A protein surface that mixes exposed hydrophobic side chains with acidic ones poses an awkward problem. A binder has to cover the greasy groups without stranding the nearby charges away from water or a partner. The target here, a bacterial FAS1-like dehydratase domain-containing protein, presented such a site: a helix bearing phenylalanines alongside glutamates and an aspartate.

Target sequence: MVEFKTISYEAVTVGERFMSDDFLIKPEDVETFAFAVDDHHPWYFEDSPFGGKIAHPVLLGNQALLMRHSKYIVPAGLHAKMHFEFVEPIRVGMRVRTRGKVIDKYEKRGRHYMATEFETRDEENGTVLTRGRFTQMIFPESGVHRETTNG

The starting design, a 91-residue minibinder: SSIADFPEGEDDEITAYLSVGAGRVAVWGNGEWLGIIRLENPEESISDFLRELAARNKRVRLVAKVDEDREENLRRSLRGVPVPVEIRVTR

The two are predicted to dock like this:
Amino acid sequence: MVEFKTISYEAVTVGERFMSDDFLIKPEDVETFAFAVDDHHPWYFEDSPFGGKIAHPVLLGNQALLMRHSKYIVPAGLHAKMHFEFVEPIRVGMRVRTRGKVIDKYEKRGRHYMATEFETRDEENGTVLTRGRFTQMIFPESGVHRETTNG
Amino acid sequence: SSIADFPEGEDDEITAYLSVGAGRVAVWGNGEWLGIIRLENPEESISDFLRELAARNKRVRLVAKVDEDREENLRRSLRGVPVPVEIRVTR
């Protein structure tokens, strides 16, 4: 069995790539996000001009975070700041996949950070839905053995 | 484009929004969206999730939405967790 290292400043390399599992966007995801942000726009619960219910675009940020698990053990609760470009409406029922690349790593005030850019596409037709970037704090080193990853 | 930064106050407060019926927890920190996580069995796993968050963040709180018939099990699983809890019961 291959074991992944815990994500760390030492282990990550700029240019390293990630890919998420696919994600089927369900009404439950959209409804829970609406609850969390107290945003009850009818298009999250009813048909929209774009065909069916749509999701708030920020919802897909979780998929961008999950793609790192393709290569690393990522501790829960790591704080991350995300920025998004919203390209096309995201409809309930779409199956999506996110791909990303490490674009920077740096130290600031004794803390270590990794910046990753990402893009989420509709799996059915390749349409780009969102693009974005996140920066997260990571540990300086990892003690877990890792297999070499492929992009 | 500028590199995103973590202001010193951003790890001060984390709010987790649990929809028990949906099997989802949405996490929000200092005005920023952090993500949605699927919880396969919320009553069994939410306590460990909150303890892990609280170990890494200064303030963590839970807002949970739960159907009446699952309320007791949820309250039992949350007993002793080290974070403030608000439970909203639905029918």

All the structures and outcomes in this ranked series of mutants were computed predictions, and none was checked by experiment.

The starting binder laid its β-sheet across the target helix. Binder residues Y17, V63 and K65 gathered around target F35, binder S19 met target T32, and binder R24 formed a salt bridge with target D29. Further across the sheet, the binder's W28, W33 and I36 all touched target F33. Each mutant was made from, and compared with, the best design so far, called the template. Mutations always refer to the binder.

Following Y17→L, predicted binding to the target was reduced. The tyrosine, on the first strand, had rested against target F35 and A36, and the mutant could not be placed reliably on the target. Leucine is hydrophobic too, so the loss suggested that the reach or flat face of the ring mattered.

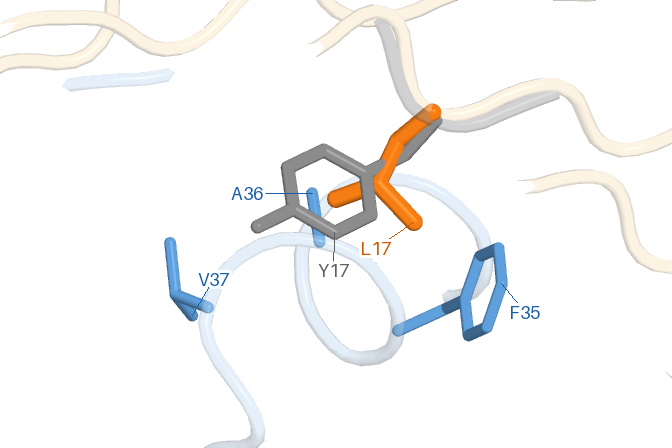
Y17→L near target F35, A36 and V37, with the mutant laid onto the template's pose, the old side chain in gray, the new one in orange and target residues in blue. Only one of the repeated predictions is pictured each time, with dashes for its possible hydrogen bonds; the description keeps to bonds found in a majority of the models.

The I36→A/R56→Y mutant was expected to bind more weakly than the template. I36, on the third strand, had contacted target D29, F33 and L59, with a backbone hydrogen bond to target N62. R56, on the binder's first helix, had only grazed the target around A76. No dependable binding position emerged. Trimming isoleucine to a methyl group plausibly cost packing, although the two mutations were not separated.

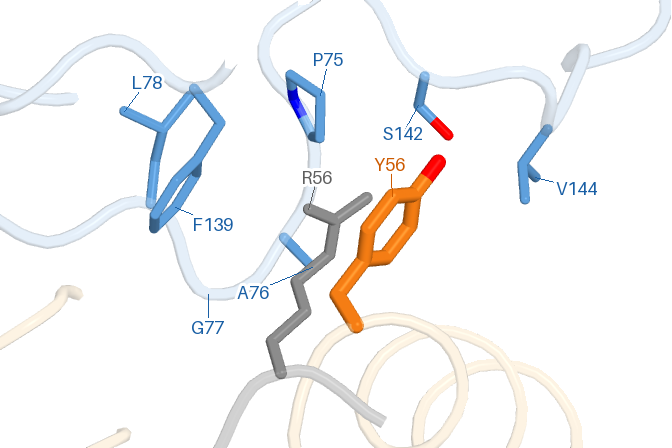
R56→Y beside target P75, A76, G77 and F139.

Incorporating S1→L boosted predicted affinity. Neither serine nor leucine made a steady target contact from this loop at the start of the chain, so direct contacts did not explain the gain, though the binder did shift on the target. This mutant became the template.

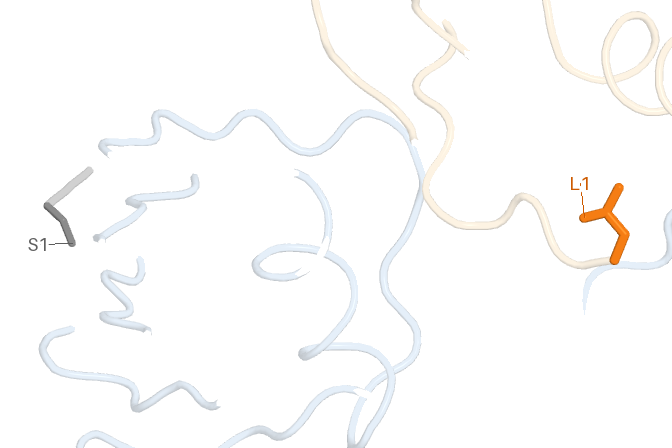
S1→L, with the old binder laid onto the new pose and no target residue close enough to draw.

With D5→G/I36→T, the modelled complex seemed far more loosely bound. In the template, loop residue D5 had lain against target L66 and H69 and hydrogen-bonded to the histidine, while I36 still covered target D29, F33 and L59. The mutant's placement was uncertain. Glycine removes a side chain and threonine brings a hydroxyl into a largely greasy contact, so either could have been responsible.

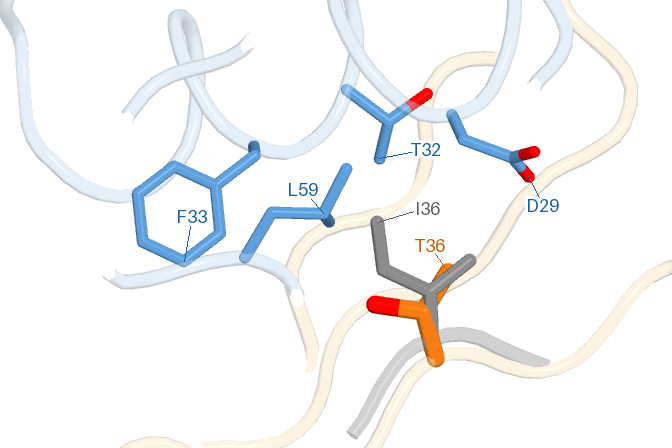
I36→T among target D29, T32, F33 and L59, with the mutant laid onto the template's pose.

Introduced into this binder, L18→F/R24→V/E52→D was a large setback for predicted binding. R24, on the second strand, had stretched along target E28 and T32 and paired with target D29. L18 had only brushed target F35, and E52, in the first helix, had no lasting contact. Valine offers neither arginine's length nor its charge, but with three changes and no trustworthy pose, the cause stayed open.

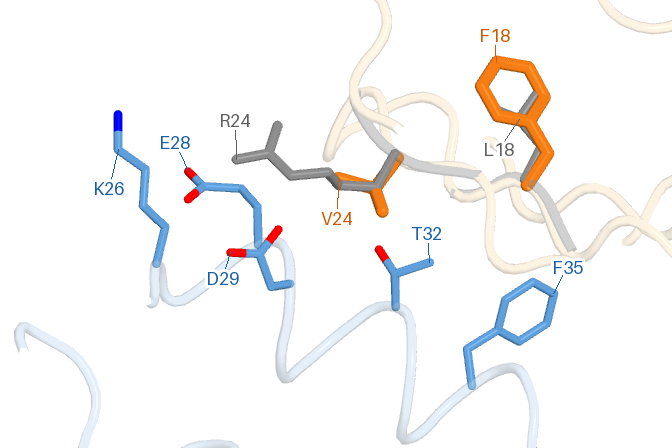
R24→V and L18→F, overlaid on the template's pose near target E28, D29, T32 and F35.

Following Y17→V, computed binding fell sharply, and the binder had no well-defined position. Valine suits a β-strand, but it was probably too short to cover target F35 and A36 as tyrosine had. Two aliphatic replacements had now each lost on their own, the smaller by a wider margin, albeit on different templates.

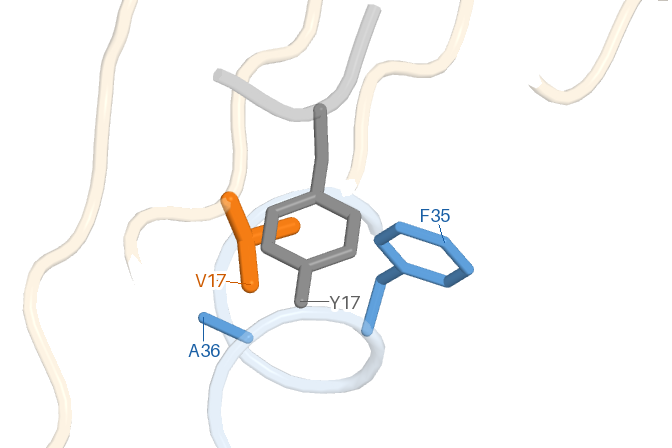
Y17→V next to target F35 and A36.

The R24→A/W28→F mutant was expected to bind more tightly than the template. Alanine kept a contact with target T32 but gave up target E28 and the salt bridge to D29. On the same strand, W28 had touched target F33 and V37, whereas the smaller phenylalanine sat against target A36. The binder shifted, bringing its R38 against target K26 and drawing its I36 away from target F33. Smaller side chains may have let the sheet settle more comfortably, though neither mutation could be credited alone. Evidently the position 24 salt bridge was dispensable in this setting. Both mutations were carried forward.

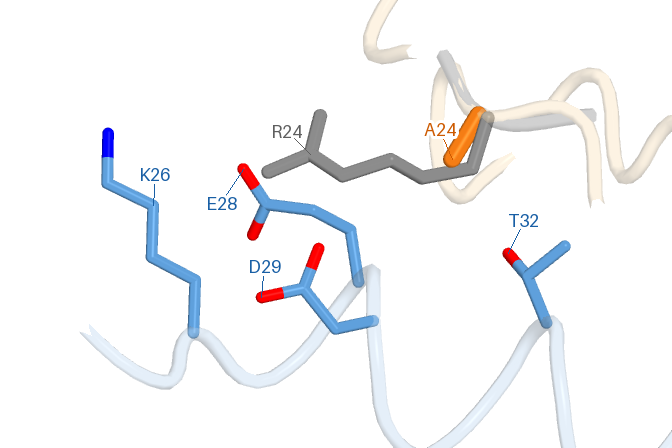
R24→A facing target K26, E28, D29 and T32.

Incorporating D12→E/Y17→A/L18→D greatly reduced predicted affinity and left no convincing pose. Loop residue D12 had made only glancing contact with target A76, as had L18 with target F35. Stripping the Y17 ring away from target F35 and A36 was a likely cause, in line with the earlier single mutants. Replacing a strand leucine with charged aspartate may also have unsettled the binder's own fold.

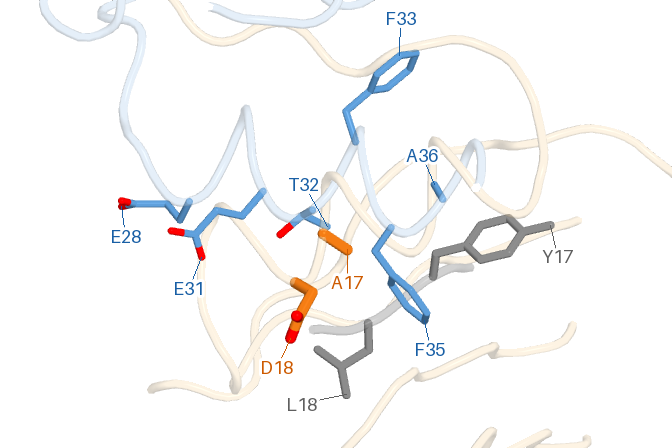
Y17→A and L18→D, overlaid on the template's pose near target E31, T32, F35 and A36.

With W33→Y, the predicted complex seemed much more loosely bound. Tryptophan, on the third strand, had contacted target F33, L59, G61 and N62 and hydrogen-bonded to the backbone of target V58 and L59. Tyrosine retained much of this but lost the G61 contact and the bond to V58. The binder moved, and its K65 gained a salt bridge with target E31, which apparently did not make up for the smaller ring's reduced coverage.

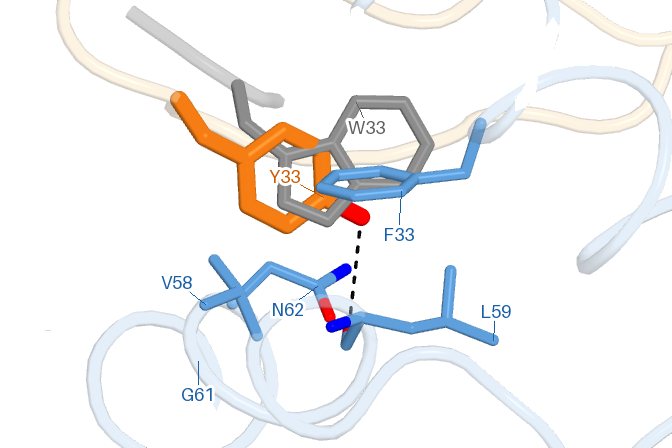
W33→Y among target F33, V58, L59, G61 and N62.

Introduced together, L18→F/I36→L/K65→L was a major setback for modelled binding. In this template I36 had lain against target D29 and T32, while K65, on the fourth strand, had flanked target F35 and L18 had skimmed it. The mutant could not be positioned with any certainty. Leucine lacks the β-branching that suits isoleucine to a strand, so shape may have mattered at 36, but the other mutations could equally have done the damage.

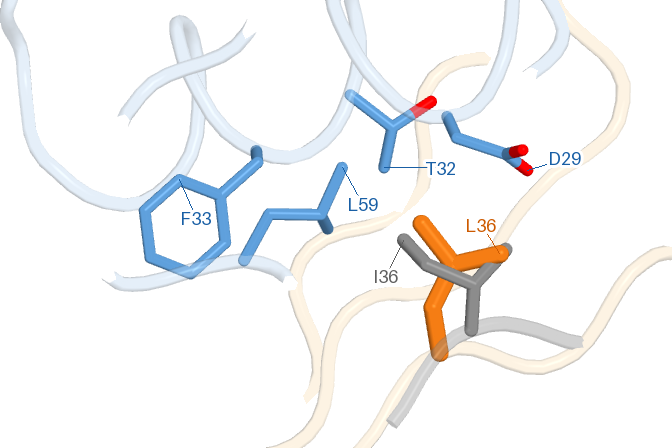
I36→L beside target D29, T32, F33 and L59.

Following S19→H/A24→R/W33→Y, predicted binding was enhanced. On the first strand, serine had reached only target T32, whereas histidine spanned target E31, T32 and F35. Its polar, aromatic ring seemed a natural match for a spot where an acid, a hydroxyl and a phenyl ring meet. The restored arginine regained target E28 and the salt bridge to D29, while binder R38 lost its own bridge to that aspartate and its contact with target K26.

Tyrosine at 33 made the same contacts as in the preceding W33→Y mutant, which had fared so poorly. The different outcome therefore pointed to H19, R24 or both, and showed that a mutation that loses alone can still belong to a winning combination. All three entered the template.

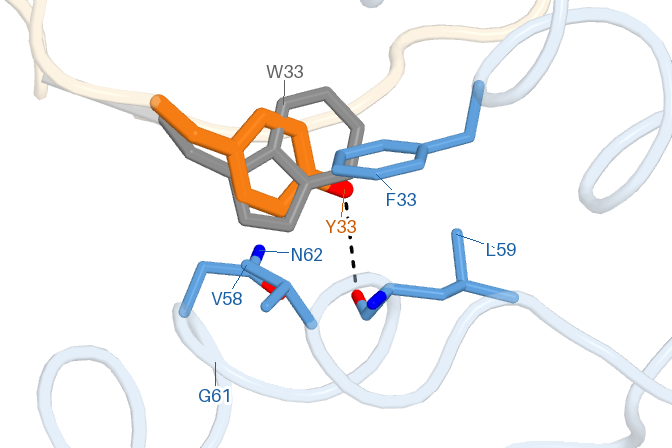
W33→Y in the triple mutant, with target F33, V58, L59, G61 and N62.

Compared with this template, the D5→L/Y33→W mutant was expected to bind more weakly. Tryptophan recovered the contact with target G61 and the hydrogen bond to the target's V58 backbone. However, leucine lost the faint contact that D5 had made with target H69, and binder I36 came away from target T32. Extra contacts at 33 did not guarantee a better design, although the accompanying loop mutation prevented a clean comparison of the two rings.

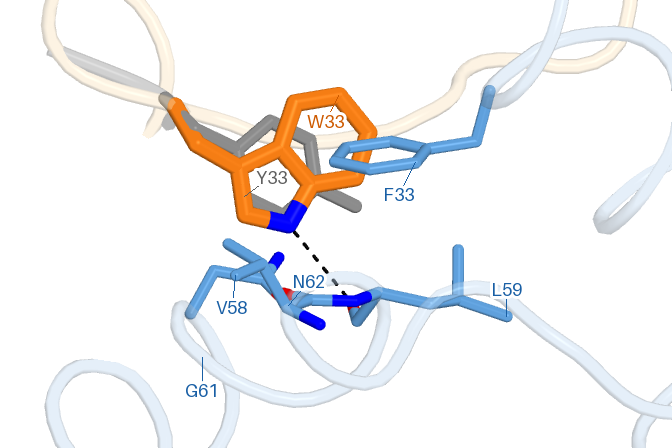
Y33→W alongside target F33, V58, L59, G61 and N62.

Incorporating L1→A/Y33→I cut computed affinity steeply. L1 had by now been lightly touching target N62 and L66, and alanine made no steady contact. Isoleucine reached target F33 and V58 but lost L59 and N62, and its side chain could not replace tyrosine's hydrogen bond to the target backbone. As the binder shifted, its F28 gained target F33 while its I36 lost target D29 and T32. Hydrophobicity alone was probably not enough at 33.

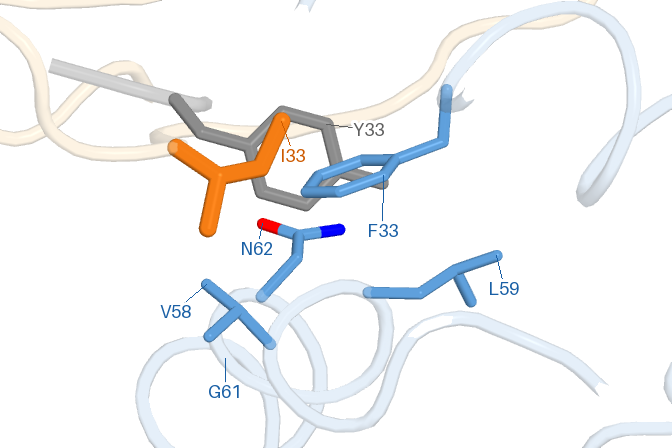
Y33→I near target F33, V58, L59 and N62.

With R24→L/Y33→M, the modelled complex seemed far looser, and no reliable arrangement was found. Leucine could not reproduce arginine's salt bridge with target D29, and methionine had neither the ring that had covered target F33, L59 and N62 nor a hydroxyl to offer the backbone. Losing both polar anchors at once was a plausible explanation.

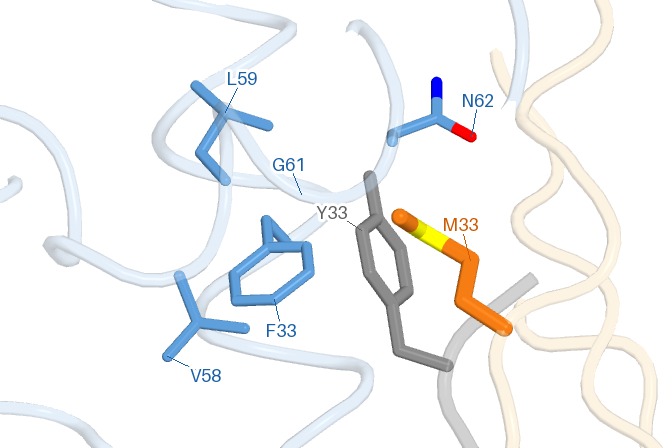
Y33→M with target F33, V58, L59 and N62.

Introduced into the template, L18→V/R24→Y/V63→Y was a severe setback for predicted binding, leaving the pose unresolved. V63, on the fourth strand, had sat against target F35, which L18 only just reached. A tyrosine there may have crowded the other binder residues around that ring, while tyrosine at 24 removed the charge facing target D29. Their separate effects were unknown.

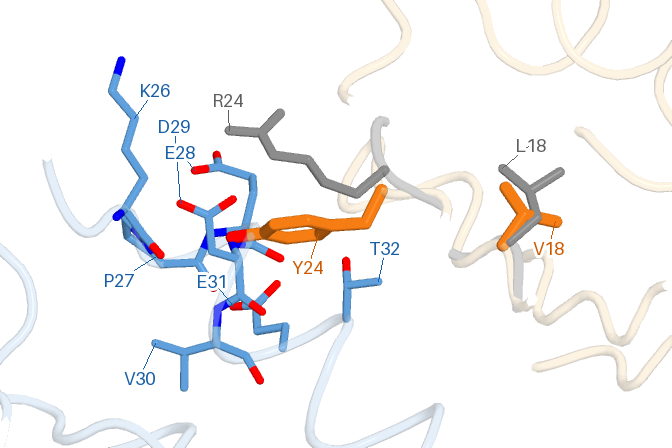
R24→Y and L18→V, overlaid on the template's pose near target E28, D29, E31 and T32.

Following G9→S/Y33→Q, predicted binding was reduced. Loop position 9 made no steady contact before or after. Glutamine still touched target F33 and N62, kept the hydrogen bond to the target's L59 backbone and added one to N62. Yet it no longer packed against L59, and binder I36 lost target D29 and T32. The result suggested that hydrogen bonding could not fully stand in for an aromatic surface, and the template was retained.

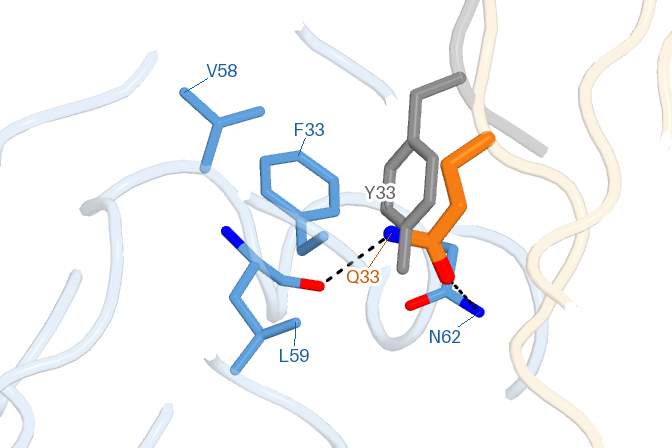
Y33→Q beside target F33, V58, L59 and N62.

The best design overall carried S1→L/S19→H/W28→F/W33→Y, with position 24 back at its original arginine. It was predicted to bind far better than the starting design, and its interface was modelled with confidence.

Its sequence: LSIADFPEGEDDEITAYLHVGAGRVAVFGNGEYLGIIRLENPEESISDFLRELAARNKRVRLVAKVDEDREENLRRSLRGVPVPVEIRVTR

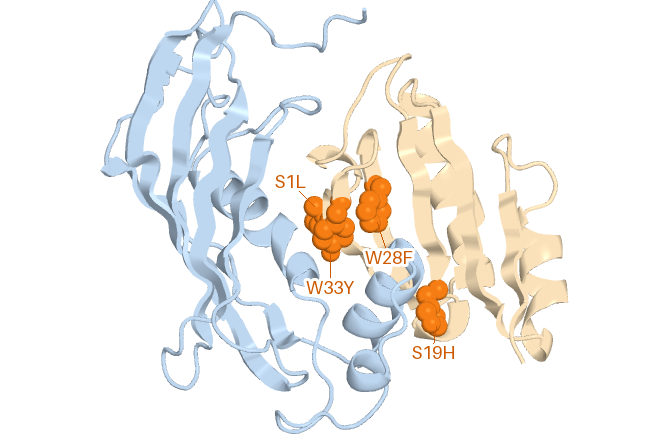
The whole final complex, with the target in pale blue, the binder in pale orange and the side chains that differ from the start as orange spheres.

For this target, the predictions favored a sheet that covered the exposed helix with well-fitted rings. The clearest preference was for tyrosine at binder position 17, over target F35 and A36, where smaller aliphatic residues lost. In the best design, binder H19, V63 and K65 completed the surroundings of target F35, and binder F28 met target A36 and V37, although histidine and phenylalanine had each arrived with other mutations. Binder position 33 appeared to need an aromatic ring able to donate a hydrogen bond, covering target F33 and L59 while reaching the backbone. Tryptophan won the only direct comparison there, and tyrosine served in the company of H19 and R24.

At the acidic end of the helix, the favored design paired binder R24 with target D29, though alanine was tolerated in one combination, and kept binder I36 across target D29, T32 and F33. Leucine at binder position 1 helped for no clear reason. The predictions argued most directly against shrinking binder Y17. More tentatively, since these changes always came with others, they argued against non-aromatic residues at 33, against valine, leucine or tyrosine at 24, and against replacing the binder's I36 or L18.